Designing a small binder for Immunity protein 7

The target is Immunity protein 7 from Lentzea, and this sequence may be just one domain of it: MPEQPSPHRQKHRQMQWSIGVLGDFVWMNLPEARPFLAERIAAEVEEAIDHDRELQPIQPMDTARDVLWYPLIQPALDAEPMDEEWVTRLLRIVREAWELEPPPWEDTRYGLRVYVLENLDVPDYLPIVERLDPALHAVIRNVIGS

The starting design is a 78-residue minibinder: EDDEFELDFDFDDDDDGSFVPLVFFAPAKDAAEIRKQLKENGGEEIMEIKVKDGVVIFFAEIKGRLVIFVVDDDDDDD

Co-folded model of the target and the binder:
Amino acid sequence: MPEQPSPHRQKHRQMQWSIGVLGDFVWMNLPEARPFLAERIAAEVEEAIDHDRELQPIQPMDTARDVLWYPLIQPALDAEPMDEEWVTRLLRIVREAWELEPPPWEDTRYGLRVYVLENLDVPDYLPIVERLDPALHAVIRNVIGS
Amino acid sequence: EDDEFELDFDFDDDDDGSFVPLVFFAPAKDAAEIRKQLKENGGEEIMEIKVKDGVVIFFAEIKGRLVIFVVDDDDDDD
């Protein structure tokens, strides 16, 4: 028998949902991140369906860790030879994201600090940041190593 | 309604350029119609991800905005 729509709502449901200010910025400005962000989004959708719950926003910490640091920034820094233009572009994205103005309930700077800036503040990477993006280097010094 | 399927891509809230993804939940039989209407509205499918048996997500872009379609099988067997 053909299924009828849920008694609660129609078969076609439209909703607005948030990937957060950081997620939005990354999606729009860093196309290389899109597959990783899409995987994170898919994981949230699966979790919501499996537990019959509403979609939750993607948190800045998840974006910083799972979309920026591990799949893009760390491999770019570790590459031999290092692609300096690519690294410079990634560092610029981090610096510009640091200046976003999220709503009070989104702690974009905390996510970036913990999962990107602190990871950059090591002997292997910090000299690279100083050379390729001195402004971001200053941010790291001010926030972590003042 | 089953005989008419039409997506509304009118983004009423965006004179300010904010980016908030739209998520649509739709039955699987509508995937081809979704792609057709996407093209008619100047959109492009970016990628598709299998979430689990019977559930697929595809990501699309319309006028610089992310649109997400969660496509589910008909529920004959649940």
């Amino acid at each position: 028998m053909p299924e009828q729509p849920s008694p609660h709502r129609q078969k076609h449901r439209q909703m607005q949902w948030s990937i957060g200010v950081l997620g939005d910025f990354v999606w729009m400005n860093l196309p290389e991140a899109r597959p990783f962000l899409a995987e994170r989004i898919a994981a949230e959708v699966e979790e919501a369906i499996d537990h019959d719950r509403e979609l939750q926003p993607i948190q800045p910490m998840d974006t910083a860790r799972d979309v920026l640091w591990y799949p893009l920034i760390q491999p770019a820094l570790d590459a031999e030879p290092m692609d300096e233009e690519w690294v410079t572009r990634l560092l610029r994205i981090v610096r510009e994201a640091w200046e976003l103005e999220p709503p009070p309930w989104e702690d974009t700077r905390y996510g970036l600090r913990v999962y990107v800036l602190e990871n950059l503040d090591v002997p292997d990477y910090l000299p690279i940041v100083e050379r390729l993006d001195p402004a971001l280097h200053a941010v790291i010094r001010n926030v972590i190593g003042s | 309604e089953d005989d008419e399927f039409e997506l509304d891509f009118d983004f009423d809230d965006d004179d300010d350029g904010s980016f908030v993804p739209l998520v649509f939940f739709a039955p699987a039989k509508d995937a081809a119609e979704i792609r057709k209407q996407l093209k008619e509205n100047g959109g492009e499918e970016i990628m598709e991800i299998k979430v689990k048996d019977g559930v697929v997500i595809f990501f699309a872009e319309i006028k610089g905005r992310l649109v997400i379609f969660v496509v589910d099988d008909d529920d004959d067997d649940d």

The site includes a target strand, R13 to W17, its flanking loops, and a helical surface from D24 to D50. The binder's first strand pairs with that strand, while its other strands lie against the helices.

All structures and binding outcomes here are computed, and none has been measured. Each variant swaps binder residues in the baseline, the best design so far.

Q: Is M47->Y predicted to make this a weaker binder?

A: No, predicted binding is essentially unchanged. On the second strand, methionine rests against the target's R34, P35 and A38. Tyrosine keeps the latter two, and its ring brings no evident advantage. M47 stays.

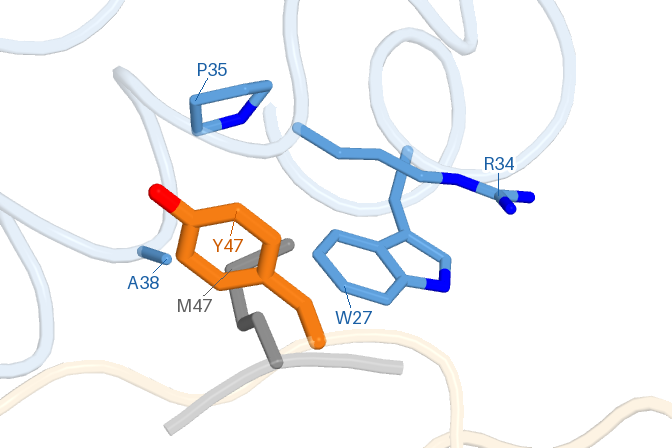
M47->Y beside target W27, R34, P35 and A38, with the old side chain gray, the new one orange and target residues blue. Throughout, dashed lines are the polar contacts of just the one model drawn; only those that persist from model to model count as bonds in the text.

Q: True or false: together, D8->M, P27->G, I46->E and I57->Q change predicted binding very little.

A: False; it deteriorates sharply. E46 gains a salt bridge to target R34, but G27 gives up proline's contacts with target K11 and H12. Q57 hydrogen-bonds to the target's A38 backbone and loses V45, while position 8 still only grazes the target. Putting polar glutamine on a hydrophobic patch may be costly, though no swap is isolated. All are dropped.

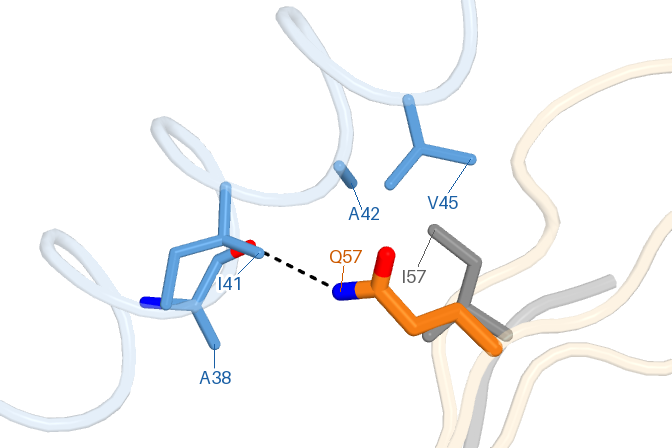
I57->Q with target A38, I41, A42 and V45.

Q: Does A26->V give better predicted affinity than the baseline?

A: No, about equal. At this end of the first strand, alanine only brushes target K11 and H12, and valine only brushes H12. A26 remains.

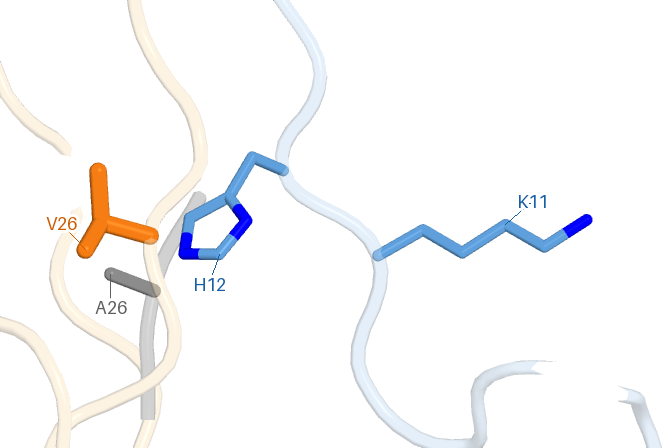
A26->V with target K11 and H12.

Q: What verdict would you give V20->W, L22->S, F25->I and A26->S together?

A: Unfavourable; predicted binding goes down. The binder shifts, and the strand pairing changes. W20 and S22 lose their predecessors' packing on target Q16, S26 has no steady contact, and I25 keeps target L55 but loses M15 and the backbone bond to R13. The blame cannot be divided, and the baseline stands.

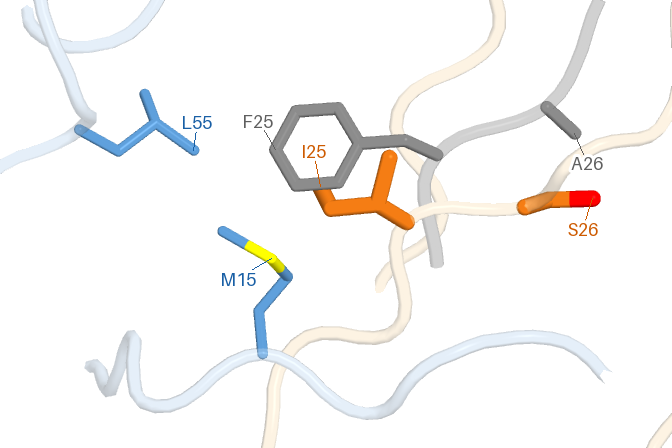
F25->I and A26->S with target M15 and L55, the old binder laid onto the new pose.

Q: Does F25->V weaken binding in the prediction?

A: Yes, it is predicted to be weaker. Valine preserves the first strand's backbone bond to target R13 but loses the ring's packing on M15 and L55, probably because it is too short. F25 stays.

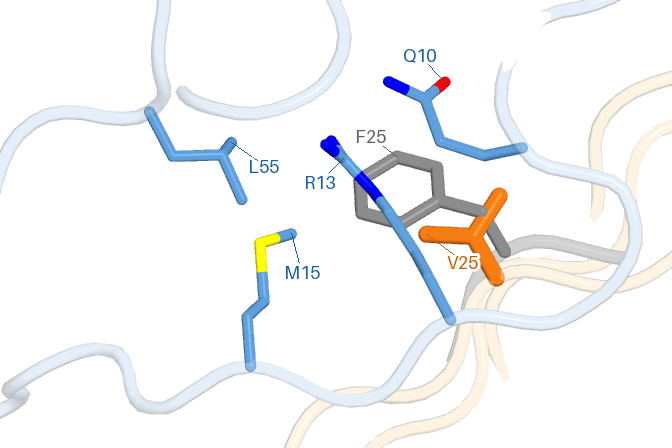
F25->V with target Q10, R13, M15 and L55.

Q: True or false: F19->G makes little difference to predicted binding.

A: False; it improves. In the loop before the first strand, phenylalanine lies against target D24 and M28. Glycine instead forms backbone hydrogen bonds with target I19 and G20, and the binder's I46 and M47 settle onto target W27. Losing the ring may let the chain fit closer. G19 enters the baseline.

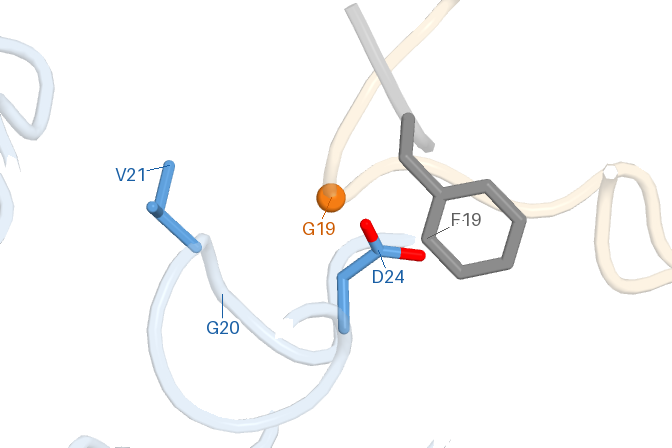
F19->G with target G20, V21 and D24, the old binder laid onto the new pose.

Q: Would you expect better affinity from L66->M?

A: No, predicted affinity is much poorer. On the fourth strand, methionine keeps leucine's contact with target W27 and adds I19, but the binder's G19 loses its backbone bonds and V20 leaves target Q16. The longer, flexible side chain may disturb that loop. L66 is retained.

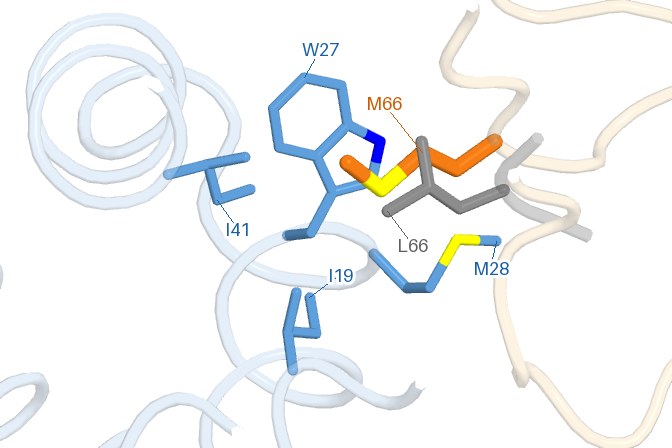
L66->M with target I19, W27, M28 and I41.

Q: What is your verdict on F25->I alone?

A: Strongly unfavourable; predicted binding falls a long way. Isoleucine still touches target R13 and M15 but loses L55, and the binder's G19 bonds disappear. Like valine, it branches near the backbone and may be a poor substitute for a flat ring. The swap is discarded.

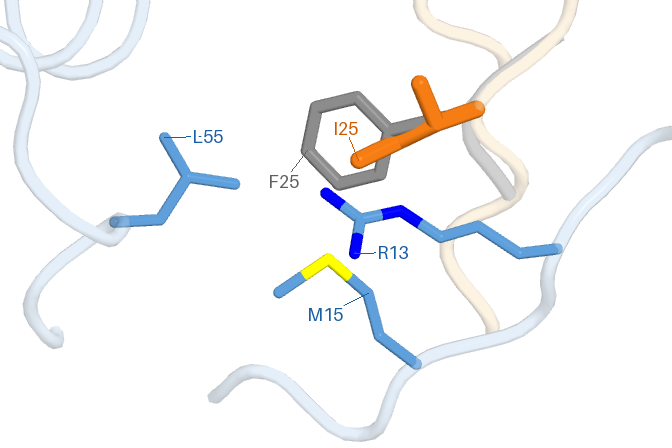
F25->I with target R13, M15 and L55.

Q: Does F24->Y make the modelled binding weaker?

A: No, it is predicted to be stronger. Either ring on this first-strand position lies against target Q14, and the binder's D30 now packs against target H12. A hydroxyl plausibly suits these polar surroundings, though the contacts explain little. Y24 is carried forward.

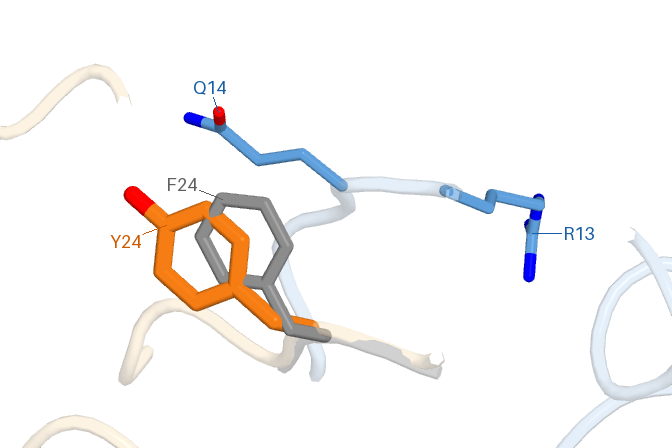
F24->Y with target R13 and Q14.

Q: True or false: F5->W, D8->E, K52->F and D76->A together leave predicted binding much as it is.

A: False; it deteriorates greatly. W5 keeps target H12, E8 gains a hydrogen bond to Q14, and position 76 stays out of contact. On the second strand, F52 trades lysine's salt bridge with target D50 for packing on E46 and I49. That lost charge pair is a suspect, but the binder's P27 also leaves target H12. None is kept.

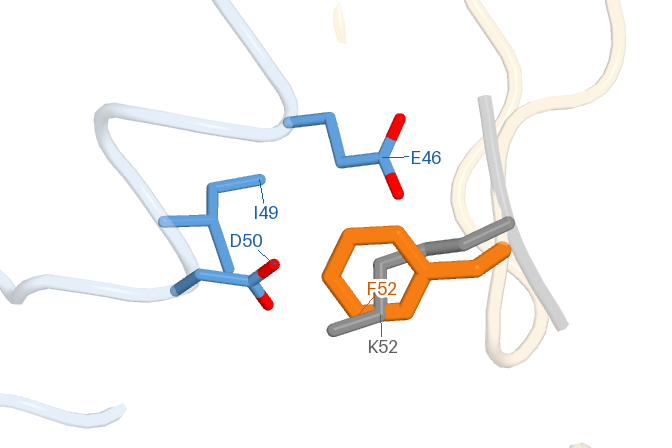
K52->F with target E46, I49 and D50.

Q: Do D15->P, P21->F, E61->F and L66->F together give better predicted affinity?

A: Yes, better affinity is predicted. F21 keeps the backbone bond to target W17 and extends its packing from I19 to W27 and I41. F66 reaches beyond target W27 to M28 and R34, while P15 and F61 make no lasting contact. The binder's D8 and D10 gain hydrogen bonds to target Q14, although G19 loses its own bonds. Fuller hydrophobic coverage may be the reason, but this variant cannot assign credit. All four join the baseline.

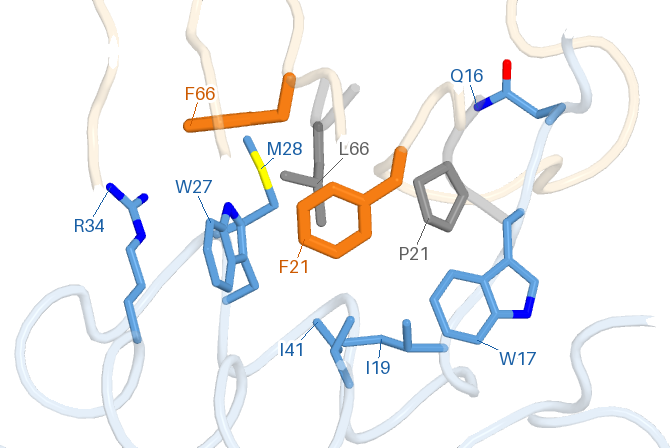
P21->F and L66->F with target Q16, W17, I19, W27, M28, R34 and I41.

Q: How would you judge I49->V?

A: Neutral; predicted binding is flat. The shorter second-strand side chain keeps target A42 and releases A38 and E39, so those outer contacts seem dispensable. I49 stays.

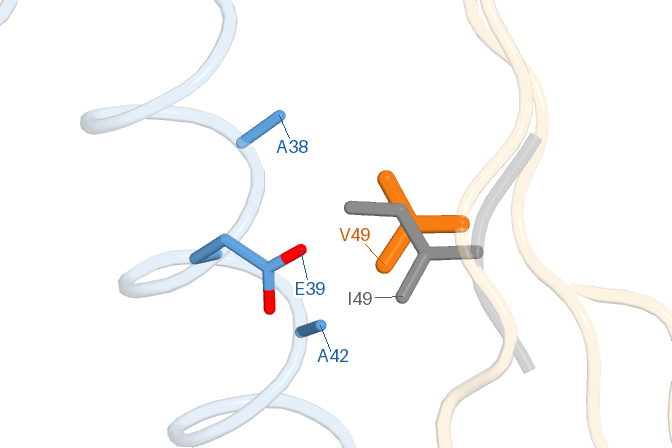
I49->V with target A38, E39 and A42.

Q: Does the reversal F66->L weaken predicted binding?

A: Yes, by a wide margin. Leucine holds target W27 but loses M28 and R34, and the binder's D8 and D10 lose their bonds to target Q14. This isolates F66 as important in the present baseline, probably because its broad ring covers more of the helical surface. F66 stays.

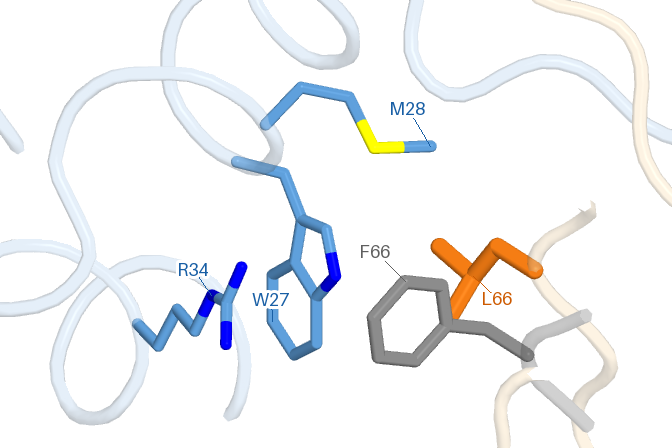
F66->L with target W27, M28 and R34.

Q: True or false: F25->W changes predicted binding very little.

A: True. Tryptophan keeps target R13 and exchanges M15 for I49 and L55. A larger ring apparently fits without adding benefit, so F25 remains.

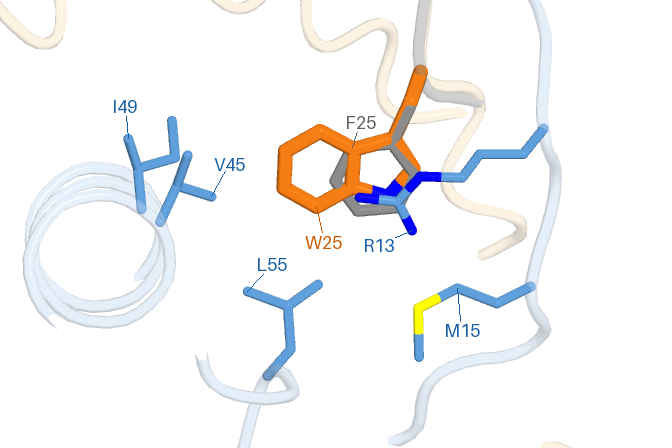
F25->W with target R13, M15, V45, I49 and L55.

Q: Does F25->E raise predicted affinity above the baseline's?

A: No, it comes out poorer. Glutamate keeps the backbone bond and forms a salt bridge with target R13, but loses the packing on R13 and M15. The charge pair seems not to repay the loss of the ring, and the swap is dropped.

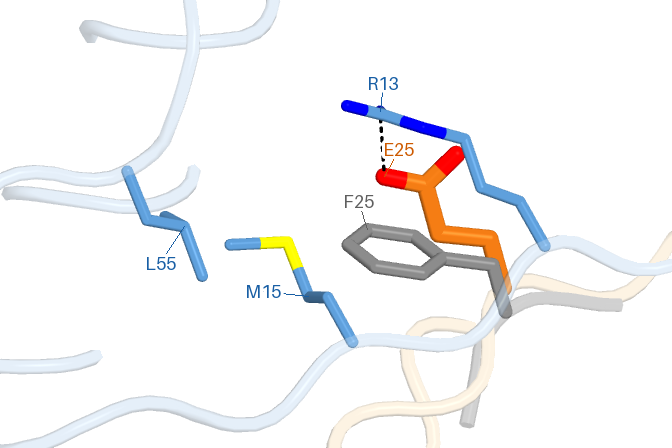
F25->E with target R13, M15 and L55.

Q: What verdict does E4->D deserve?

A: Neutral; predicted binding holds level. Neither acidic side chain in this N-terminal loop touches the target steadily, and E4 is kept.

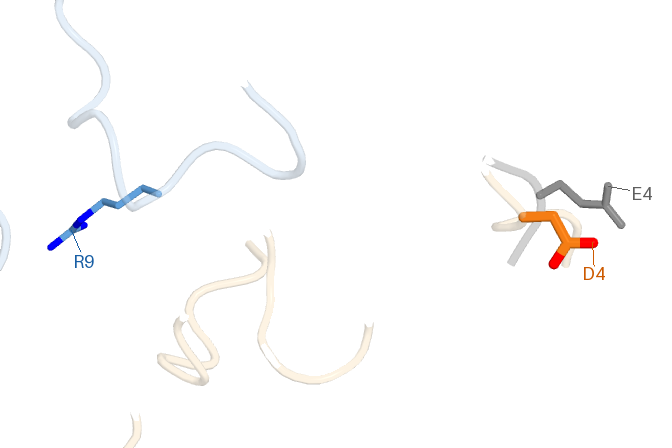
E4->D with target R9.

Q: Is F25->Y expected to make a weaker binder?

A: No, predicted binding is about the same. Tyrosine retains the backbone bond to target R13 and the packing on R13 and M15, consistent with a preference for an aromatic ring here. The baseline keeps F25.

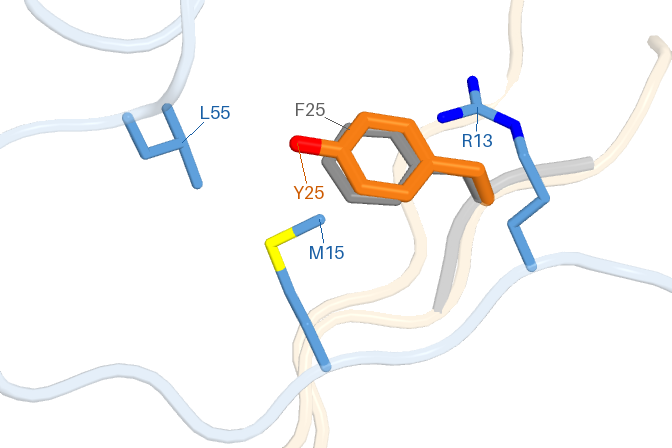
F25->Y with target R13, M15 and L55.

The best design overall carries D15->P, F19->G, P21->F, F24->Y, E61->F and L66->F. It has a confidently modelled interface and is predicted to bind far better than the start: EDDEFELDFDFDDDPDGSGVFLVYFAPAKDAAEIRKQLKENGGEEIMEIKVKDGVVIFFAFIKGRFVIFVVDDDDDDD

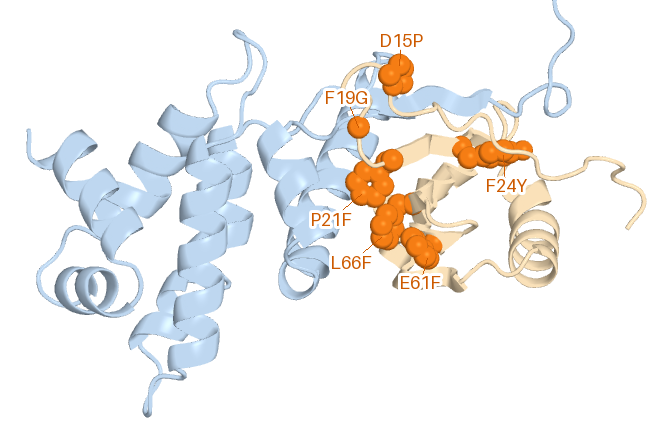
The whole final complex, with the target pale blue, the binder pale orange and side chains that differ from the start as orange spheres.

So what does this target want? The predictions favour a strand whose positions 21, 23 and 25 pair with the backbone of target W17, M15 and R13. Position 25 does best with an aromatic ring, whether F, Y or W. Tyrosine is preferred to phenylalanine at 24, where it hydrogen-bonds to target H12 in the final model, and glycine to phenylalanine at 19.

Against the helices, the predictions favour hydrophobic cover. F66 has the clearest support and shares target W27 with the binder's F21 and F59. The binder's I57, I68 and V70 cover target I41, A42 and V45, and K52 pairs with target D50. Keeping I57 and K52 looks prudent, though they are changed only alongside other swaps.

The predictions argue against valine, isoleucine or glutamate at 25, and against methionine or a return to leucine at 66. They also warn against judging a swap by one new contact, since a salt bridge may not make up for the packing it displaces.